Interviewer: The target is the biotinyl-binding domain of the biotin carboxyl carrier protein of acetyl-CoA carboxylase from Porphyra purpurea: YATIVSPMVGTFYHSPAPGEKIFVQVGDIVKCNQTVCIIEAMKLMNEIEAEIEGIIIEILVKNGDIVDCGQALMKVE

The starting antibody Fv, numbered sequentially along each chain, is: VH: QVQLVQSGAEVKKPGSSVKVSCKASGYTFTDYTIHWVRQAPGQGLEWIGVIDPEDDFIAYNQKFKGRATITADKSTSTAYMELSSLRSEDTAVYYCARNPKDDDEPSSEMDVWGQGTLVTVSS VL: QIQLTQSPSSLSASVGDRVTITCSASSSVKLLYWYQQKPGKAPKAWIYKASNLASGVPSRFSGSGSGTDYTLTISSLQPEDFATYYCQQATPTDFTFGGGTKVEIK

Predicted complex (target, then binder):
Amino acid sequence: YATIVSPMVGTFYHSPAPGEKIFVQVGDIVKCNQTVCIIEAMKLMNEIEAEIEGIIIEILVKNGDIVDCGQALMKVE
Amino acid sequence: QVQLVQSGAEVKKPGSSVKVSCKASGYTFTDYTIHWVRQAPGQGLEWIGVIDPEDDFIAYNQKFKGRATITADKSTSTAYMELSSLRSEDTAVYYCARNPKDDDEPSSEMDVWGQGTLVTVSS
Amino acid sequence: QIQLTQSPSSLSASVGDRVTITCSASSSVKLLYWYQQKPGKAPKAWIYKASNLASGVPSRFSGSGSGTDYTLTISSLQPEDFATYYCQQATPTDFTFGGGTKVEIK
């Protein structure tokens, strides 16, 4: 499998707002340039796009988790 | 029948705290987020915060961080908002409102509101 | 933190008039909603995701816009439309309301 990682230190969000559709779930097919999450850093909401394609097999972080630069967010096969 | 029923009106002294309850019925409590919104007399709406009871995600308006505490009890389908260090400008009607979680959208954000709870802070 | 500015703050119009209310954001927003509130009542969901009418909202209402500029339009004002209308934006951590627009019938 491959991983989608955070490009920065920040806070992970799985949707554009509470109550909105989650960007991706386990079992979804993800395509390059598809938004898969938001990382908030320095009060900016950064949409993170997949640089790979495949099927999401695992999401390794929870909504609201603090993540490090390079931390694995999702597994893709 | 979907409804949110809030606790009754309160009169508080400056410096004290208030805790408002919001009892949900008629739907699966963990399928919706609960927002808290207040409205001072003659003023507009002001968002306080949100809780997702399913995963315990909570977010607050920065204005209220350190003073507001939002919780939910899944066993009673009840959300709570506590506001501490009360001041006269906290006099307002406090609403809870639910928000659909990521479904096909026949309805808008915050689709069902509680009846409101008047909190009066006497100075 | 995003600021929402509604214009006008109040207006008076006659039954049958076309009424337009604007909501301008200090920076681009992706999720914008409208609420109707009558005096002494809780707000009601009115328009979601800029242009979709909530259940039970009359077809004379419409919403449009994207980015920083959004509108709510009533094509033919009716007496029951007097209310205050609020816009609201959403992000993962912030739900900001506009200051409201009070619509009065002449």

Every structure and effect here is predicted, and none comes from a binding measurement.

What does VH S108A do?

Designer: The mutant ranks about the same, so the starting sequence remains the working design. The serine has no steady target contact, whereas the alanine rests against target E20 and hydrogen-bonds to it through the backbone. Its CDR-H3 neighbours also gain contacts, but VH F57 loses target P18, which may offset them.

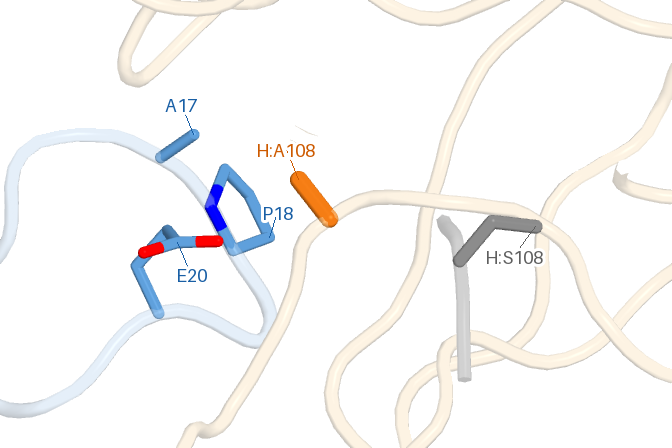
VH S108A near target A17, P18 and E20, with the old binder laid onto the new pose, the old side chain gray, the new one orange and target residues blue. These views use one predicted model apiece and draw its polar contacts as dashes; the text follows the consensus of the predictions, so the two can differ.

Interviewer: What about VL P92I, in CDR-L3?

Designer: Predicted affinity decreases sharply. The proline sits against target Y13, P16, I38 and M45, a largely hydrophobic patch, and with isoleucine the antibody cannot be placed reliably. Hydrophobicity alone seems insufficient; the compact ring or its hold on the loop backbone probably matters.

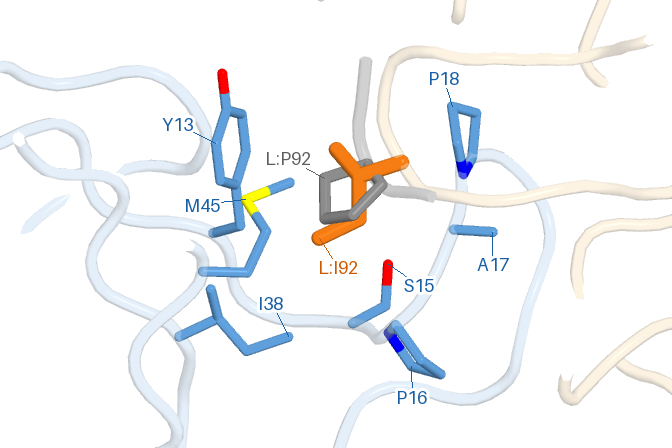
VL P92I with target Y13, S15, P16, A17, P18, I38 and M45.

Interviewer: How does VH V50W/VH P100T/VL L31K fare?

Designer: It ranks far lower. Beforehand, VH V50 touches target P18, VH P100 grazes target G19, and VL L31 lies against target P16 and E20. Afterwards there is no dependable pose. Tryptophan could crowd the site, or lysine could spoil the leucine's packing, but no single mutation can be blamed.

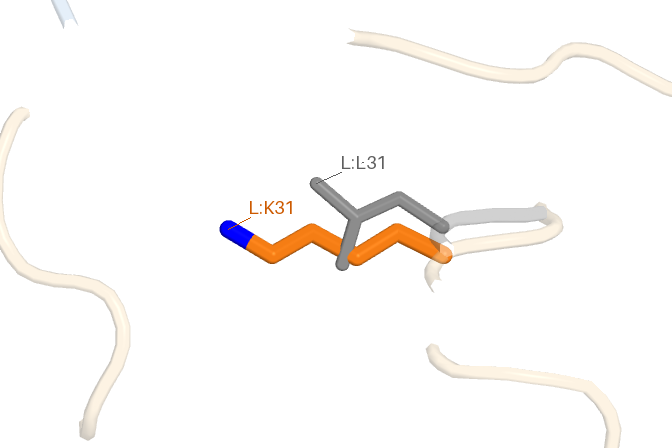
VL L31K, with the old binder laid onto the new pose and no target residue close enough to draw.

Interviewer: And VH E109I, in CDR-H3?

Designer: Computed binding goes up greatly, and this becomes the working design. Neither residue holds a steady contact with the target, but the preceding stretch engages: VH P106 meets target K21, and the backbones of VH S107 and S108 hydrogen-bond to target G19 and E20, respectively. Replacing a charge with a branched hydrophobic side chain may settle this acidic loop. Similar contacts appear with VH S108A without benefit, though, so they cannot be the whole explanation.

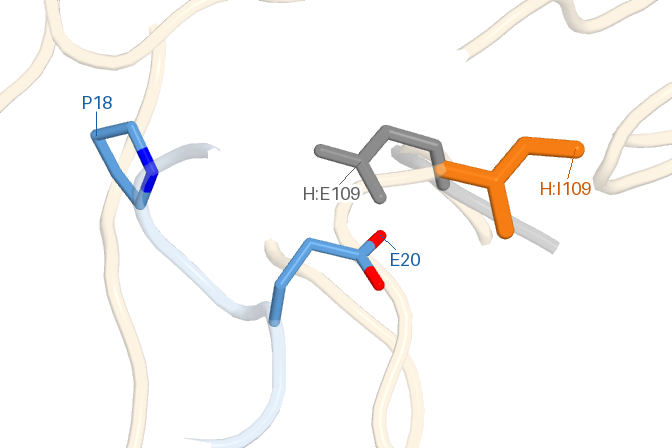
VH E109I with target P18 and E20.

Interviewer: What happens with VL A54E?

Designer: The modelled interface deteriorates. This CDR-L2 position makes no lasting target contact with either residue. Elsewhere, VH K101 gains target G19, while VH T33 loses target P18 and VH F57 loses target G64. The contacts do not reveal how the added charge would cause that.

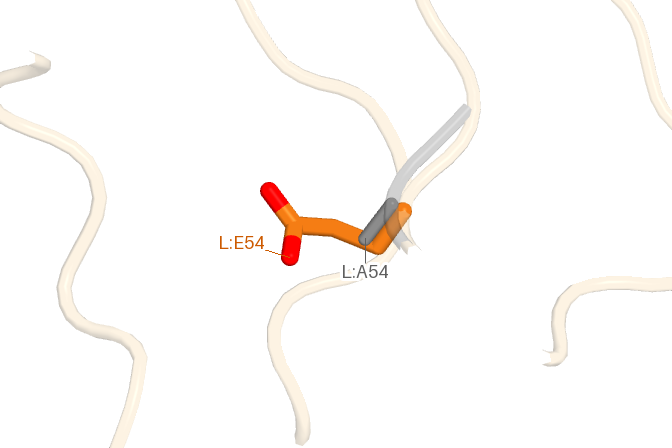
VL A54E, with no target residue near enough to show.

Interviewer: What does VL F95Y do in CDR-L3?

Designer: Predicted affinity decreases steeply. Phenylalanine leans on target P18, and the tyrosine mutant has no trustworthy pose. The only addition is a hydroxyl, which suggests this spot has little tolerance for extra length or polarity.

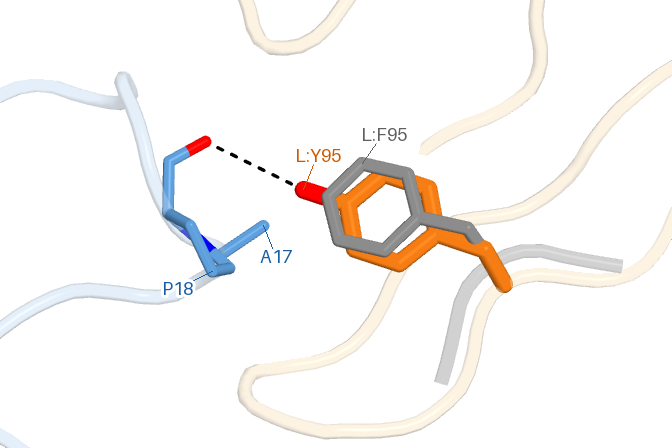
VL F95Y beside target A17 and P18.

Interviewer: How about VH S107H, in CDR-H3?

Designer: That ranks much lower. Histidine lies against target E20, but the serine's backbone hydrogen bond to target G19 is gone. VH T33 and F57 also leave target P18. A new salt bridge from VH D103 to target K21 apparently cannot compensate for the rearrangement.

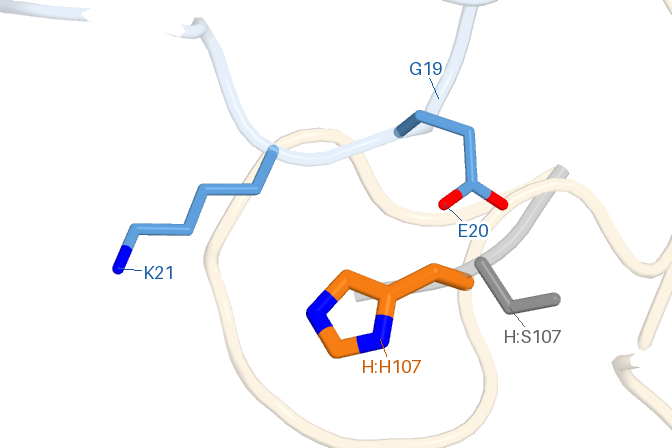
VH S107H with target G19, E20 and K21.

Interviewer: What comes of VH F57A/VH S107K/VL K30R?

Designer: Computed binding goes down a long way. The arginine keeps the lysine's salt bridge to target E47 and adds packing and a hydrogen bond at target M45. However, VH A57 gives up the aromatic ring's contacts with target Y13, P18, N63 and G64, VH K107 loses the backbone bond to target G19, and the pose shifts. The VH losses plausibly dominate, although this mutant cannot separate the effects.

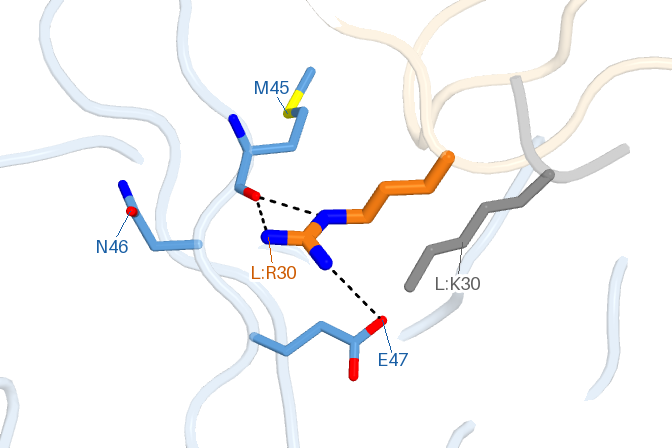
VL K30R with target M45, N46 and E47.

Interviewer: And VH S107T?

Designer: The modelled interface deteriorates badly. Threonine makes no steady target contact, and VH D102 takes over the backbone bond to target G19. As with histidine, VH T33 and F57 lose target P18, and VH P106 loses target K21. Even an extra methyl group seems too much for the loop shape that serine allows.

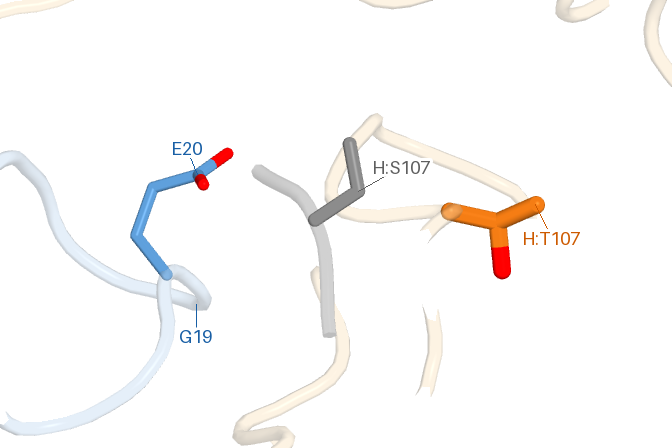
VH S107T near target G19 and E20.

Interviewer: What does VH S108A do now that VH E109I is present?

Designer: Predicted affinity increases, and the mutation joins the working design. Here the serine already touches target G19 and E20. Alanine keeps that packing and the backbone bond to target E20, dropping only the side-chain hydrogen bond. Perhaps the hydroxyl costs more to strip of water than its bond repays. Since the same mutation is neutral in the starting sequence, its value appears to depend on VH I109.

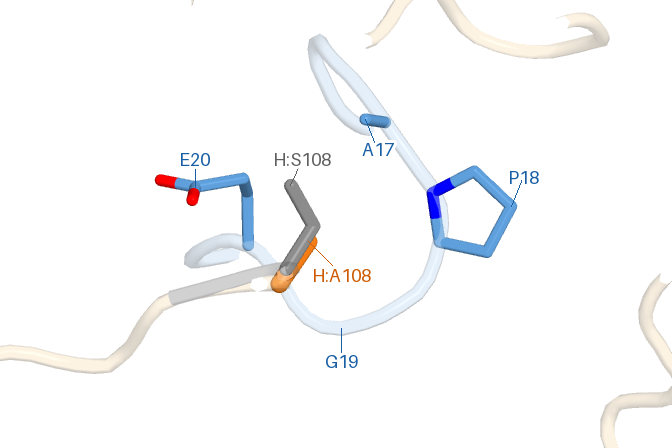
VH S108A with target A17, P18, G19 and E20.

Interviewer: How does VH K101R compare?

Designer: Computed binding is essentially unchanged, so lysine stays. Neither side chain engages the target steadily from this CDR-H3 position, and the swap preserves the positive charge.

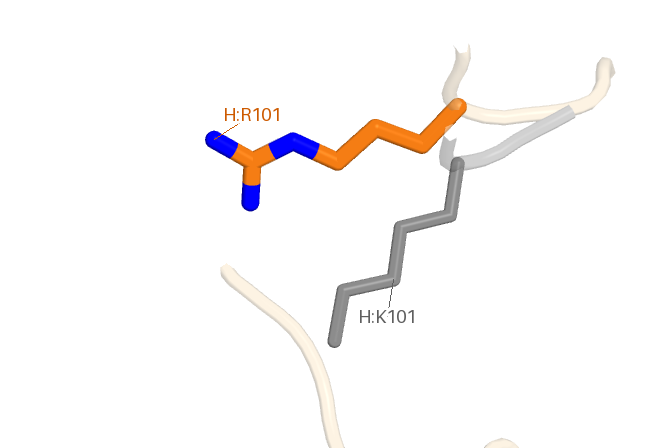
VH K101R, with no target residue within drawing range.

Interviewer: What about VH F57Q, in CDR-H2?

Designer: This mutant ranks far lower. Phenylalanine spans target Y13, P18, N63 and G64, while glutamine holds none of them, and the antibody moves to a different pose. That echoes the combination containing VH F57A, and suggests that a broad aromatic face anchors the antibody as a flexible amide cannot.

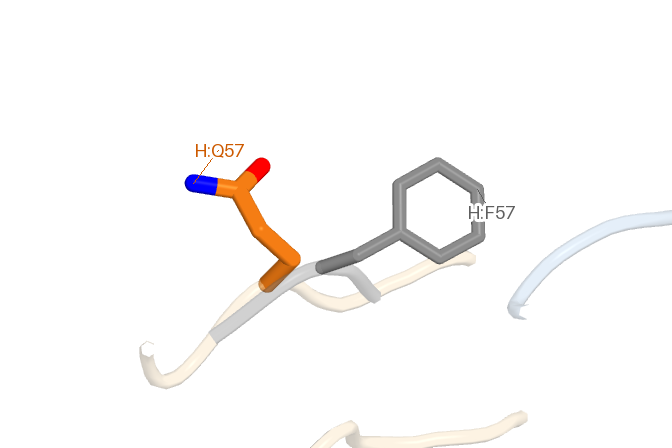
VH F57Q, with the old binder overlaid on the new pose and no target residue close enough to draw.

Interviewer: And VL T91M?

Designer: Predicted affinity decreases. This CDR-L3 threonine only brushes target P16, A17, P18 and M45, and methionine brushes the same residues except target M45. VH P106 gains target E20, but VH S107 loses its hydrogen bond to that glutamate and VH A108 loses target G19. The longer side chain may disturb CDR-H3 without gaining a grip of its own.

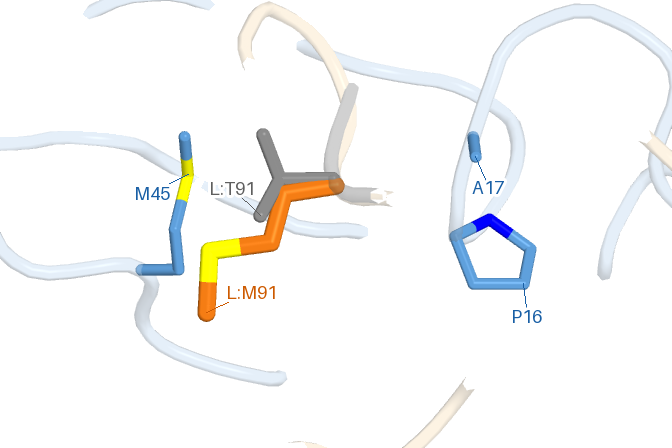
VL T91M with target P16, A17 and M45.

Interviewer: What follows from VH A108F?

Designer: Computed binding goes down sharply. The ring reaches target P16, A17 and E20, but alanine's contact with target G19 and backbone bond to target E20 disappear. The pose changes, and VH F57 comes away from target Y13 and N63. There is probably room for only a small residue in the original arrangement.

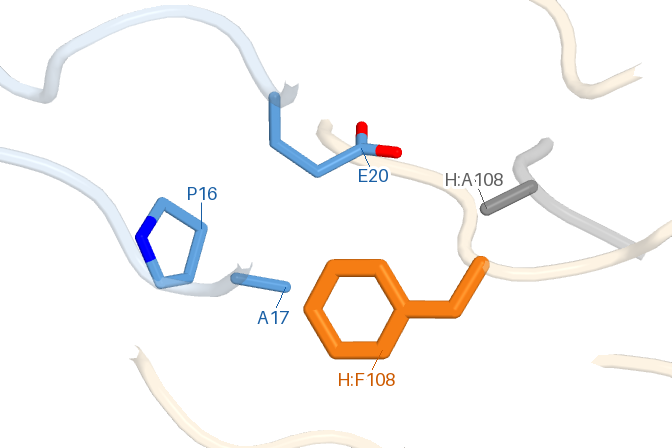
VH A108F near target P16, A17 and E20, with the old binder overlaid on the new pose.

Interviewer: How does VH E105Y turn out?

Designer: It ranks about level with the working design and is not kept. Neither glutamate nor tyrosine settles against the target at this CDR-H3 position. VH P106 loses its contact with target K21, at no evident cost.

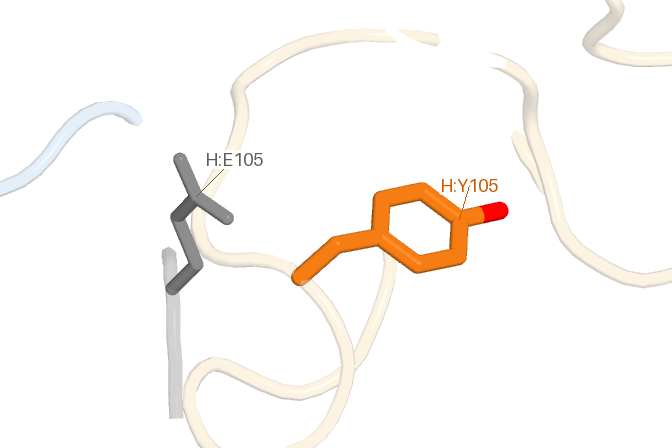
VH E105Y, with no target residue near enough to show.

Interviewer: What does VL F95Y do in the current working design?

Designer: Once again, predicted affinity decreases greatly. This time there is a pose to inspect: tyrosine stays against target P18 and hydrogen-bonds to its backbone, but loses phenylalanine's contact with target A17, while VH A108 loses target G19. A snug nonpolar fit seems worth more here than the added bond.

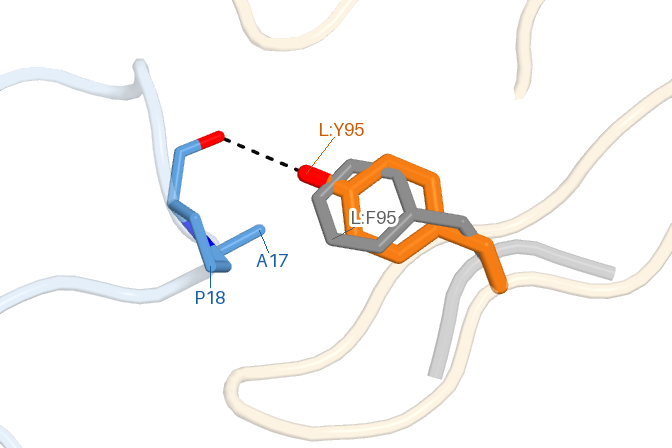
VL F95Y with target A17 and P18.

Interviewer: And VH P106Y?

Designer: The modelled interface deteriorates severely. Proline rests on target K21, whereas tyrosine finds no steady partner. VH S107 loses its hydrogen bond to target E20, VH F57 loses target P18, and VH D102 moves onto target G19 and K21. Because VH E105Y sheds the proline's contact harmlessly, the likelier cause is losing its restraint on the loop.

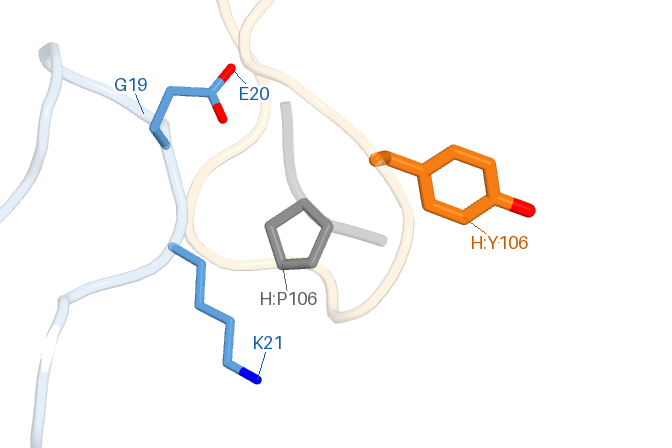
VH P106Y near target G19, E20 and K21.

Interviewer: What about VH E54G/P100V/D111A?

Designer: Computed binding goes up, and all three mutations enter the working design. None of these positions, the first in CDR-H2 and the others in CDR-H3, contacts the target steadily before or after. Elsewhere, VH N99 gains a hydrogen bond to the backbone of target G19, and VH P106 meets target E20. A subtly reshaped loop or less negative charge facing an acidic site could be responsible, but the credit belongs to the set.

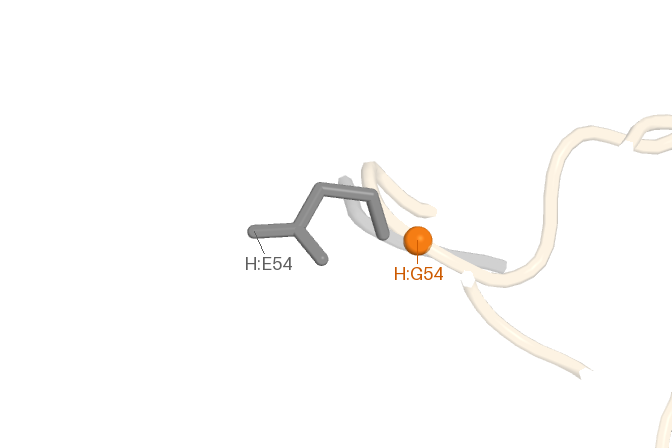
VH E54G, with no target residue within drawing range.

Interviewer: Which design ranks highest overall?

Designer: The one carrying VH E54G/P100V/S108A/E109I/D111A, with VL unchanged. It ranks far higher than the start, and its interface is predicted with confidence. Its sequence is: VH: QVQLVQSGAEVKKPGSSVKVSCKASGYTFTDYTIHWVRQAPGQGLEWIGVIDPGDDFIAYNQKFKGRATITADKSTSTAYMELSSLRSEDTAVYYCARNVKDDDEPSAIMAVWGQGTLVTVSS VL: QIQLTQSPSSLSASVGDRVTITCSASSSVKLLYWYQQKPGKAPKAWIYKASNLASGVPSRFSGSGSGTDYTLTISSLQPEDFATYYCQQATPTDFTFGGGTKVEIK

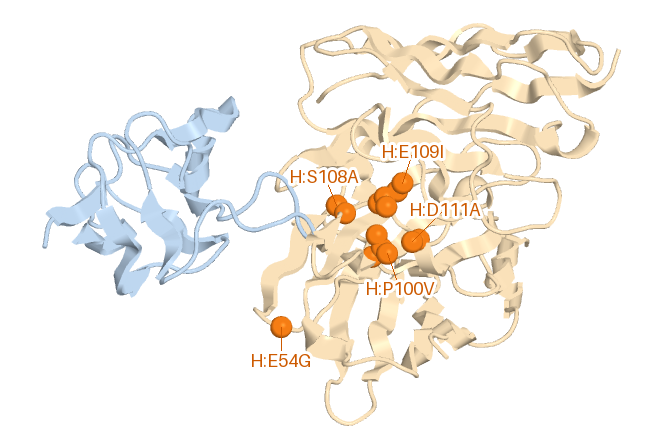
The whole final complex, with the target pale blue, the binder pale orange and side chains that differ from the start as orange spheres.

Interviewer: So what does this target want from a binder?

Designer: The predictions favor enclosing the target loop from P16 to K21. Target P18 is surrounded by VH T33, V50 and F57 and VL F95, with phenylalanine preferred at both aromatic positions over the replacements tried. VL P92 supplies a compact ring for the patch around target Y13, I38 and M45. On the polar side, target E20 takes a hydrogen bond from VL Y33 and a salt bridge from VL K49, and target E47 pairs with VL K30, although no mutant isolates their contributions.

In CDR-H3, the predictions favor proline at VH 106, serine at VH 107 and alanine at VH 108, bringing the backbone against target G19 and E20. Just off the interface, they prefer isoleucine to glutamate at VH 109. They disfavor added bulk at VH 107 or 108, a hydroxyl at VL 95, methionine at VL 91, glutamate at VL 54, and losing the rings of VH F57, VH P106 or VL P92. A new hydrogen bond or salt bridge is not expected to help if it comes at the expense of that close fit.